# A nanobody at the helical face of a DUF732 protein

A tyrosine sits on the helical surface of a DUF732 domain-containing protein from Synechococcales, offering a binder both an aromatic ring and a hydrogen-bonding hydroxyl. A script made replacements in a 120-residue nanobody aimed at this site, comparing each design with the parent sequence, the best one up to that point. Nothing was measured in a lab: all structures and outcomes are computed predictions.

Target, possibly one domain of the protein: MRSLRLGLAVVLGLATAFSGSSAIAASALLESVKQNPQVAKSLCAEFRKLNSQGVRSSSPQAIAMVARRQGISPSDAEIVITYVVGLHCPDVR

Starting nanobody: QVQLQESGGGSVQAGGSLRLSCVASGSVSSIKVMDWYRQAPGKQRELVAGIPNDRKITYGDFVKGRFTISRDNAKNTVYLQMDSLKPEDTAVYYCAAIVRTSDGNLGQYWGHGTQVTVSS

This is the structural model for those sequences.
């Protein structure tokens, strides 16, 4: 059988528009924390719960858990944790 | 390990301008976030402006386009250009940063603050 390829179709020029989603989510969370102390207090409560379970907020497990729950990268989660702990809950370990 | 040093504060008449600088020094590998906060007597500390590495700039609502934050990564320096100053802008301005240090740890650091006084 002959193959006549009509390739095409759906344009791929929008792949770059998709590339910002996780960065936008991480920026939005950090921005929300900076603008609203209630968001920071909620995160502090989660970190204290981790501490009560023997998990340090700077640990890989804590970073992965926050990244998963917040839908952000591990590197962005580390930044958010460091910011929140340093500014809002220095008692967290 | 890491020190932040503010400069550029001082006294100015209402409507005037000041430019604040904050330099990070010490065991700096990379700076992830640099922010300006302010605190007036009897008030809570509030965000003035923040500039994450490679991310969107954030301003406090009261800024209303009067202040501009910028960053020189080569010098580990953040600037705050403050225009159209008002007496209510009188406060101690603090620099804060999230820094990855040379040993690989991520930490938060604060400067000592610089006084800004705006006279009517």
């Amino acid at each position: 059988m002959r193959s006549l390829r009509l390739g095409l179709a759906v344009v791929l020029g929008l792949a770059t528009a998709f590339s910002g989603s996780s960065a936008i989510a991480a920026s939005a969370l950090l921005e929300s924390v900076k603008q609203n102390p209630q968001v920071a207090k909620s995160l502090c409560a989660e970190f204290r719960k981790l501490n009560s379970q023997g998990v340090r907020s700077s640990s890989p497990q804590a970073i992965a858990m926050v990244a998963r729950r917040q839908g952000i990268s591990p590197s962005d989660a580390e930044i958010v944790i460091t910011y929140v702990v340093g500014l809002h809950c220095p008692d967290v370990r | 390990q890491v020190q932040l040093q503010e400069s550029g504060g001082g006294s100015v008449q209402a409507g005037g301008s000041l430019r604040l600088s904050c330099v990070a020094s010490g065991s700096v590998s990379s700076i992830k976030v640099m922010d300006w906060y302010r605190q007036a007597p009897g008030k809570q500390r509030e965000l003035v402006a923040g500039i994450p590495n490679d991310r969107k700039i954030t301003y406090g609502d009261f800024v209303k386009g009067r202040f501009t934050i910028s960053r020189d990564n080569a010098k580990n320096t953040v600037y705050l250009q403050m225009d159209s100053l008002k007496p209510e802008d009188t406060a101690v301005y603090y620099c804060a940063a999230i820094v990855r240090t040379s040993d690989g740890n991520l930490g938060q650091y604060w400067g000592h603050g610089t006084q800004v006084t705006v006279s009517s």

Numbering is sequential along each chain, with no antibody scheme. That tyrosine is the target's Y83, and in the starting model it met the binder's Y37 and I98. Nearby, the target's K34 and E78 formed salt bridges with the binder's D35 and R100.

## The CDR3 side chains and the CDR2 edge

The first design was L106G, at a CDR3 leucine that rested against the target's E78, I79 and T82. Introducing it brought a steep decline in predicted binding. The complex could no longer be modelled reliably, probably because glycine left that stretch of helix uncovered.

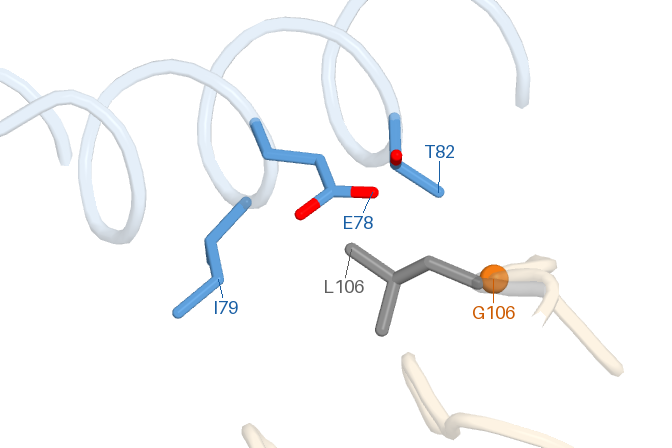
L106G overlaid on the parent's pose, with the old side chain gray, the new residue orange and the target's E78, I79 and T82 blue. Each close-up shows one of several predicted models, with close polar atoms joined by dashes; the discussion ignores those that don't recur across predictions.

R55G removed a CDR2 arginine that had no lasting contact with the target. This binder was expected to bind about as avidly as the parent sequence, which was retained. G55 made no contact either, and the binder's T58 lost touch with the target's E31, suggesting that both the arginine and that contact were dispensable.

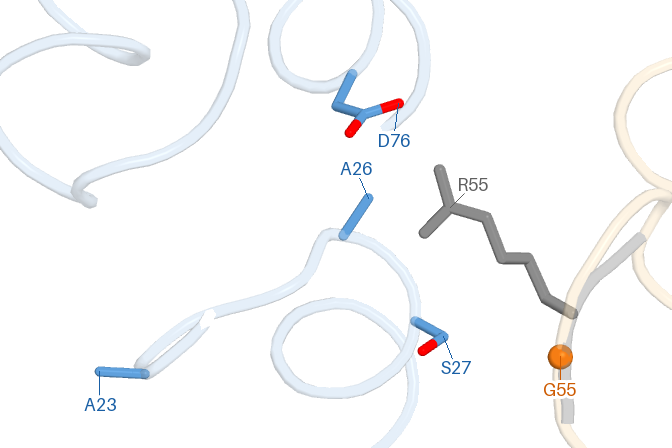
R55G near the target's A23, A26, S27 and D76.

D35S+R55K+Y59A changed that arginine, the aspartate paired with the target's K34, and a tyrosine grazing the target's Q35. Together they weakened predicted binding. No dependable pose emerged. Losing the salt bridge is a plausible cause, though D35S was never tested alone.

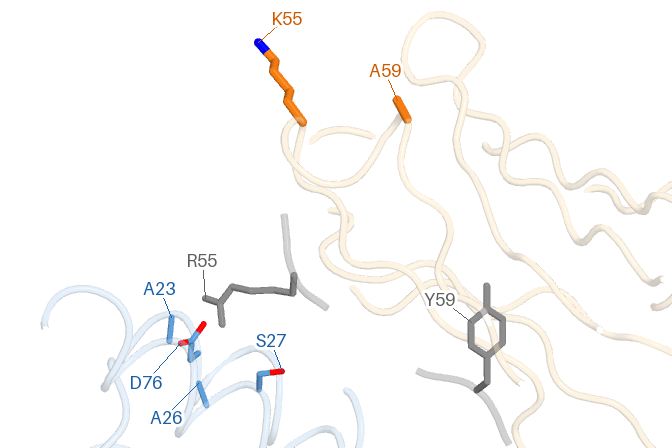
R55K and Y59A overlaid on the parent's pose, with the target's A23, A26, S27 and D76.

Next came R55E+T58V+I98G. Besides the free arginine, it replaced T58, which lay against the target's E31, and I98, which covered the target's T82 and Y83. Once these were introduced, the modelled interaction weakened sharply. The binder's placement became uncertain, perhaps because glycine left a hole beside Y83.

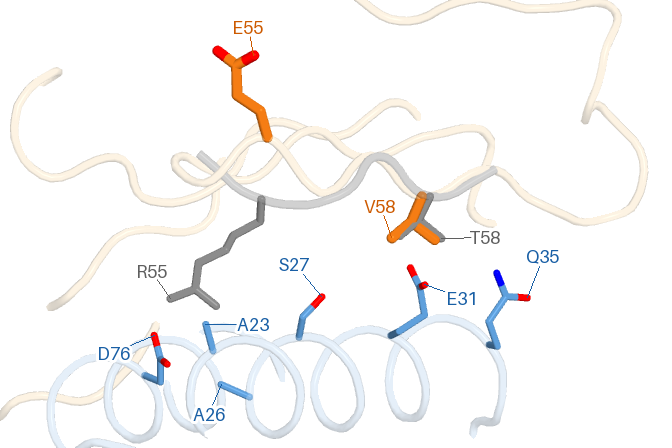
T58V and R55E overlaid on the parent's pose, near the target's S27, E31 and Q35.

R55Y+I98Y+L106D again changed the arginine, along with both aliphatic CDR3 residues lining the target's helix from E78 to Y83. The result was a decline in predicted binding, with no trustworthy pose. Tyrosine may have crowded position 98, and aspartate may have been repelled by the target's E78.

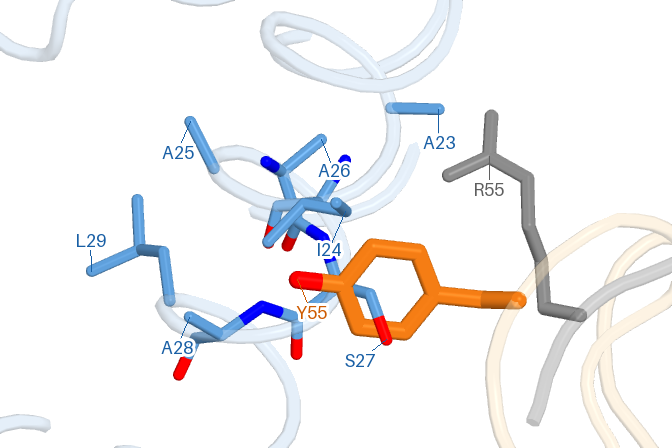
R55Y overlaid on the parent's pose, beside target residues A23 through L29.

## Around the salt bridges

In K32Y+D35L+G50Y, the original lysine leaned on the target's I79, the aspartate paired with its K34, and the glycine just brushed that same K34. This binder was expected to bind far less avidly than the parent sequence. Its position was unresolved. Removing the lysine's charge partner while adding bulk nearby could explain that, but the effects cannot be separated.

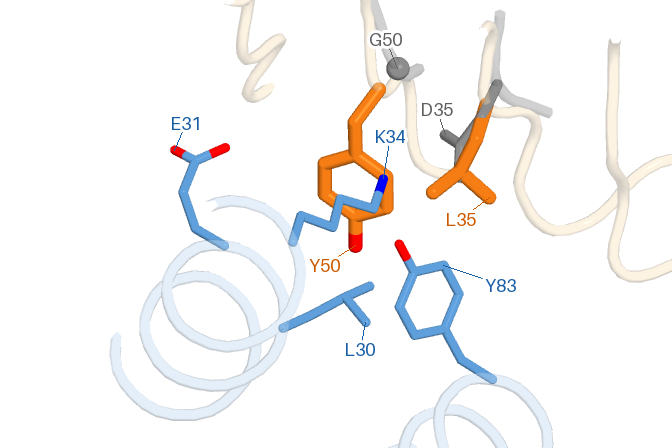
D35L and G50Y overlaid on the parent's pose, with the target's L30, E31, K34 and Y83.

R55K was then tried alone, at the arginine that lacked a regular partner. It left predicted binding essentially unchanged and was not kept. The lysine reached the target's A23, apparently to little benefit. This also made R55K an unlikely cause of the decline with D35S+R55K+Y59A.

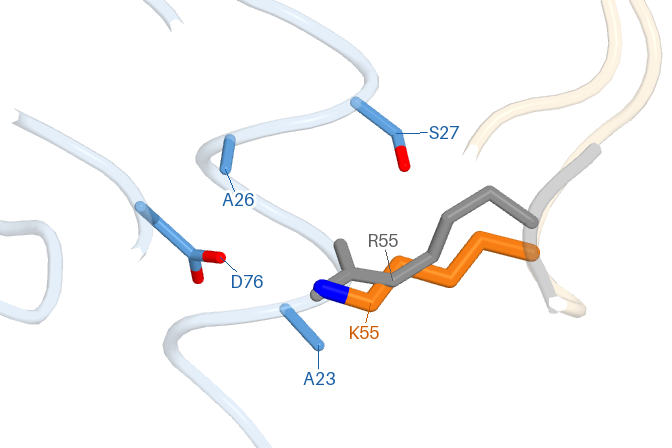
R55K with the target's A23, A26, S27 and D76.

R100K made the same exchange at the arginine bridged to the target's E78. With it in place, the modelled interaction weakened, and the pose became unreliable. Positive charge alone was evidently insufficient. Arginine reaches farther than lysine and can meet a carboxylate with paired hydrogen bonds, which may matter here.

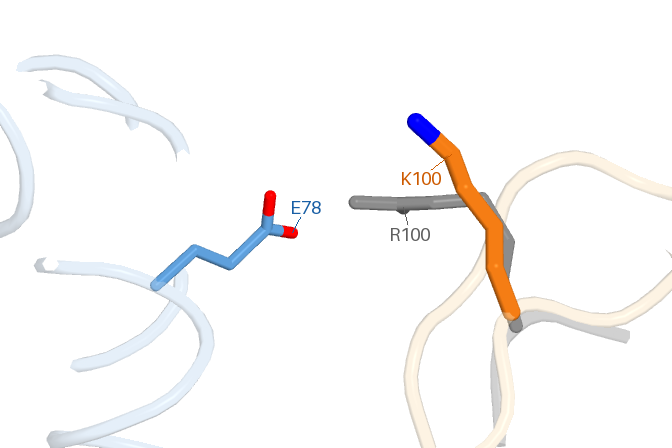
R100K beside the target's E78.

## The outer loops and the helix face

S29F+D54G+T58S replaced two loop residues with no persistent target contact, plus the threonine against the target's E31. Introducing them improved predicted binding, and this design became the parent sequence. None of the new residues held a contact, so the contacts do not explain the gain. A change in loop shape is possible, but no single replacement can be credited.

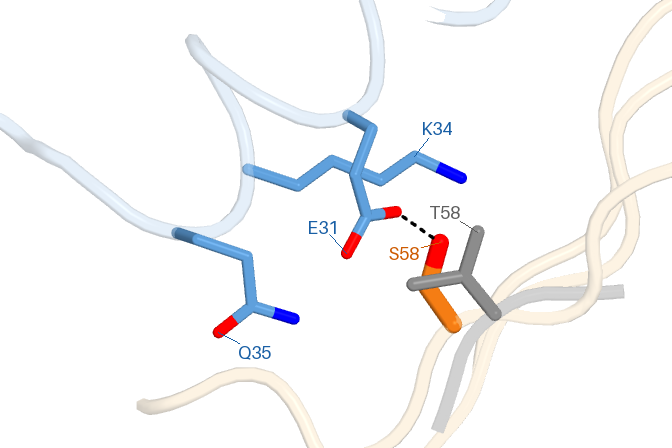
T58S near the target's E31, K34 and Q35.

On that background came V33A+L106E. The valine skimmed the target's L30, K34 and I79, while the leucine lay against its E78 and I79. This binder was expected to bind much less avidly than the parent sequence, and it could not be placed with confidence. Glutamate probably suited the acidic E78 and nonpolar I79 poorly, and alanine may have loosened the fit further.

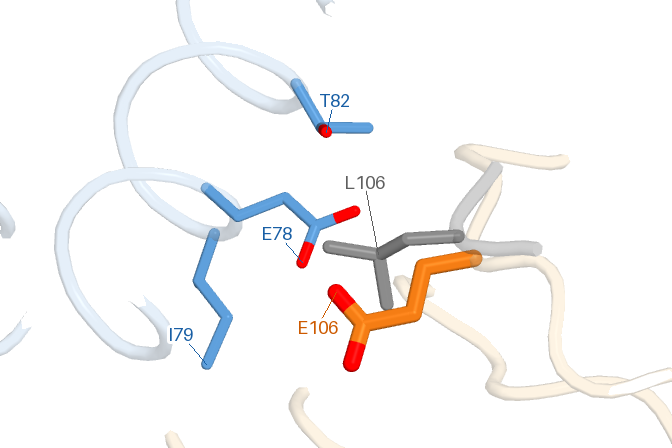
L106E overlaid on the parent's pose, with the target's E78, I79 and T82.

G50N+L106Y enlarged both the glycine at the edge of the target's K34 and the leucine on its E78 and I79. The pair greatly weakened predicted binding. No reliable arrangement was found, and either larger side chain might have lacked room.

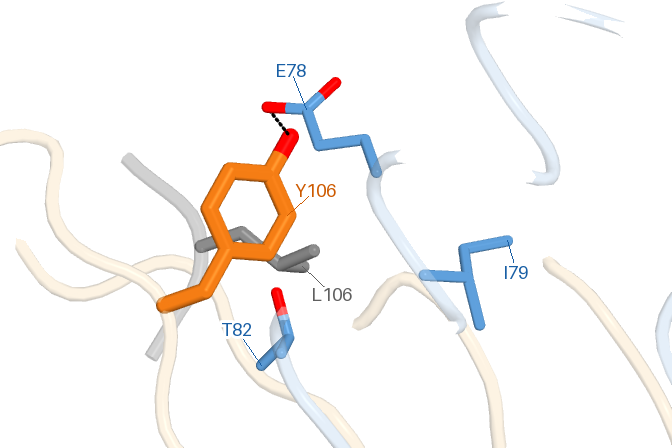
L106Y with the target's E78, I79 and T82.

## The surface around the target's Y83

Q108F replaced a CDR3 glutamine that sat against the target's G86 and hydrogen-bonded to the backbone of its L87. Once it was introduced, the modelled interaction strengthened greatly, giving a new parent sequence. F108 spread across Y83, G86 and L87. The binder's V33 also gained contact with Y83, and its D35 gained a hydrogen bond to that tyrosine. Since G86 has no side chain, it probably left room for a flat ring, whose nonpolar contacts outweighed the lost backbone bond.

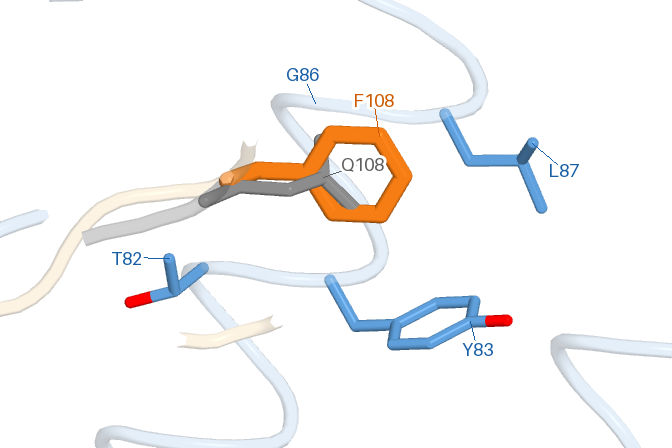
Q108F with the target's T82, Y83, G86 and L87.

V33D+R55L+I98Y altered the valine now touching the target's Y83, the arginine lightly brushing its S27, and the isoleucine over its T82 and Y83. Introducing these produced a large decline in predicted binding and no credible pose. Burying a charge at position 33 or a ring at 98 could each have disrupted the fit around Y83.

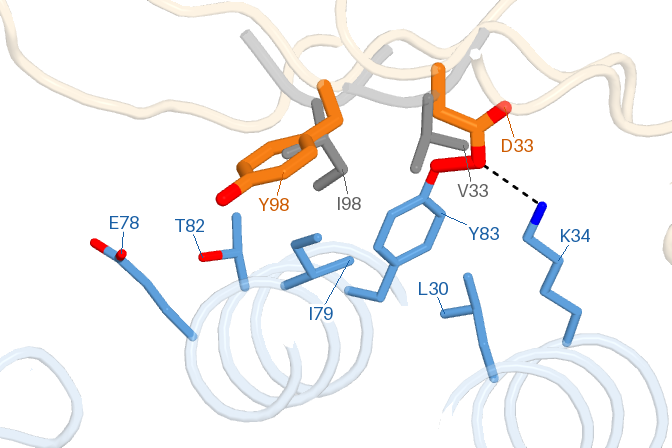
I98Y and V33D with target residues including L30, T82 and Y83.

L106V+F108Y shortened the leucine spanning the target's E78, I79 and T82 and added a hydroxyl to the ring over its Y83, G86 and L87. This binder was expected to bind far less avidly than the parent sequence. Y108 kept the same neighbors, but V106 no longer reached I79. The binder's V33 contact and D35 hydrogen bond with Y83 also disappeared. Either replacement may have shifted how the binder sat.

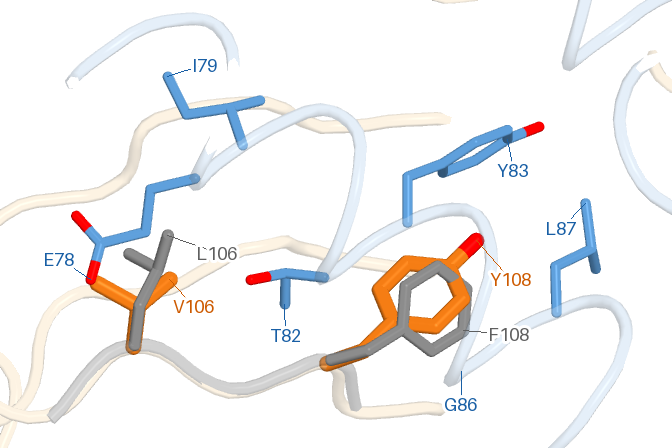
F108Y and L106V with the target's E78, I79, T82, Y83, G86 and L87.

V33I+T101R lengthened the valine against the target's Y83 and replaced a CDR3 threonine that had no stable contact. The pair strengthened predicted binding and was carried forward. I33 touched both L30 and Y83 on the target, while R101 found no partner. The extra methyl group may have filled a small gap, although its effect was not isolated.

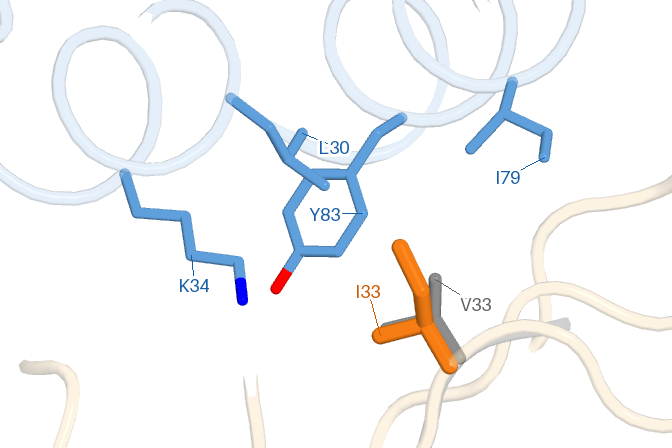
V33I with the target's L30, K34, I79 and Y83.

I33F+P52E+I98K changed the isoleucine against the target's L30 and Y83, a proline against its E31, and the isoleucine on its T82 and Y83. With these in place, the modelled interaction weakened severely, leaving the pose in doubt. Crowding at 33, like charges at 52 and a buried charge at 98 were all possible causes.

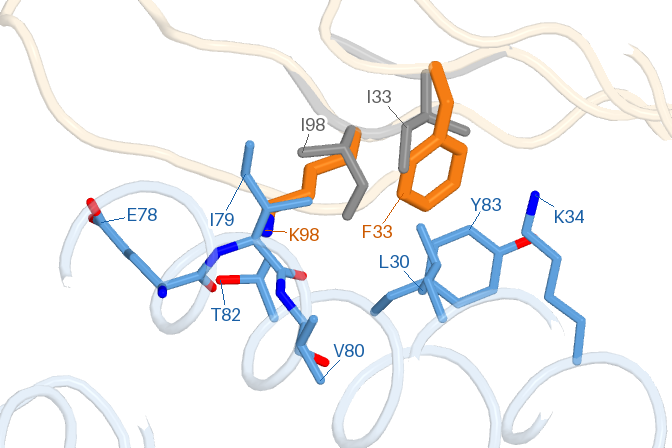
I33F and I98K overlaid on the parent's pose, with target residues including L30, T82 and Y83.

## The whole interface

The best design carried S29F+V33I+D54G+T58S+T101R+Q108F. It was predicted to bind far better than the starting nanobody, with a confidently modelled interface.

Final nanobody: QVQLQESGGGSVQAGGSLRLSCVASGSVFSIKIMDWYRQAPGKQRELVAGIPNGRKISYGDFVKGRFTISRDNAKNTVYLQMDSLKPEDTAVYYCAAIVRRSDGNLGFYWGHGTQVTVSS

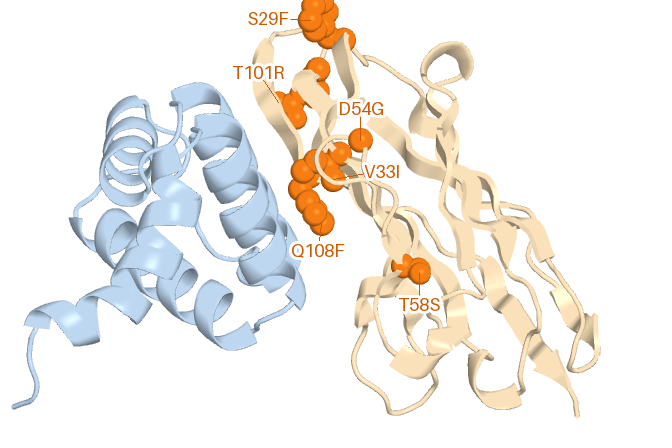
The final complex, with the target pale blue, the binder pale orange and side chains that differ from the start as orange spheres.

The predictions favor a close, largely nonpolar fit around the target's Y83. The clearest gain came from phenylalanine at binder position 108, covering Y83, G86 and L87. The favored design also had isoleucines at 33 and 98, and leucine at 106 against the target's E78, I79 and T82. The binder's framework residues L47 and W110 covered the target's K34 and L87, respectively, but were never varied.

Among polar contacts, the predictions favor arginine over lysine at binder position 100, facing the target's E78. They also support keeping the binder's D35, which paired with the target's K34 and joined the binder's Y37 in hydrogen-bonding to Y83. At the CDR2 edge, position 55 tolerated glycine or lysine, and the gain that included T58S came without that residue's contact.

The models argue against shrinking L106, and against charges or aromatic rings at binder positions 33, 98 and 106, or added bulk at 50. Most of those replacements came in combinations, so these cautions are less certain than the single-replacement results for L106G, R100K and Q108F.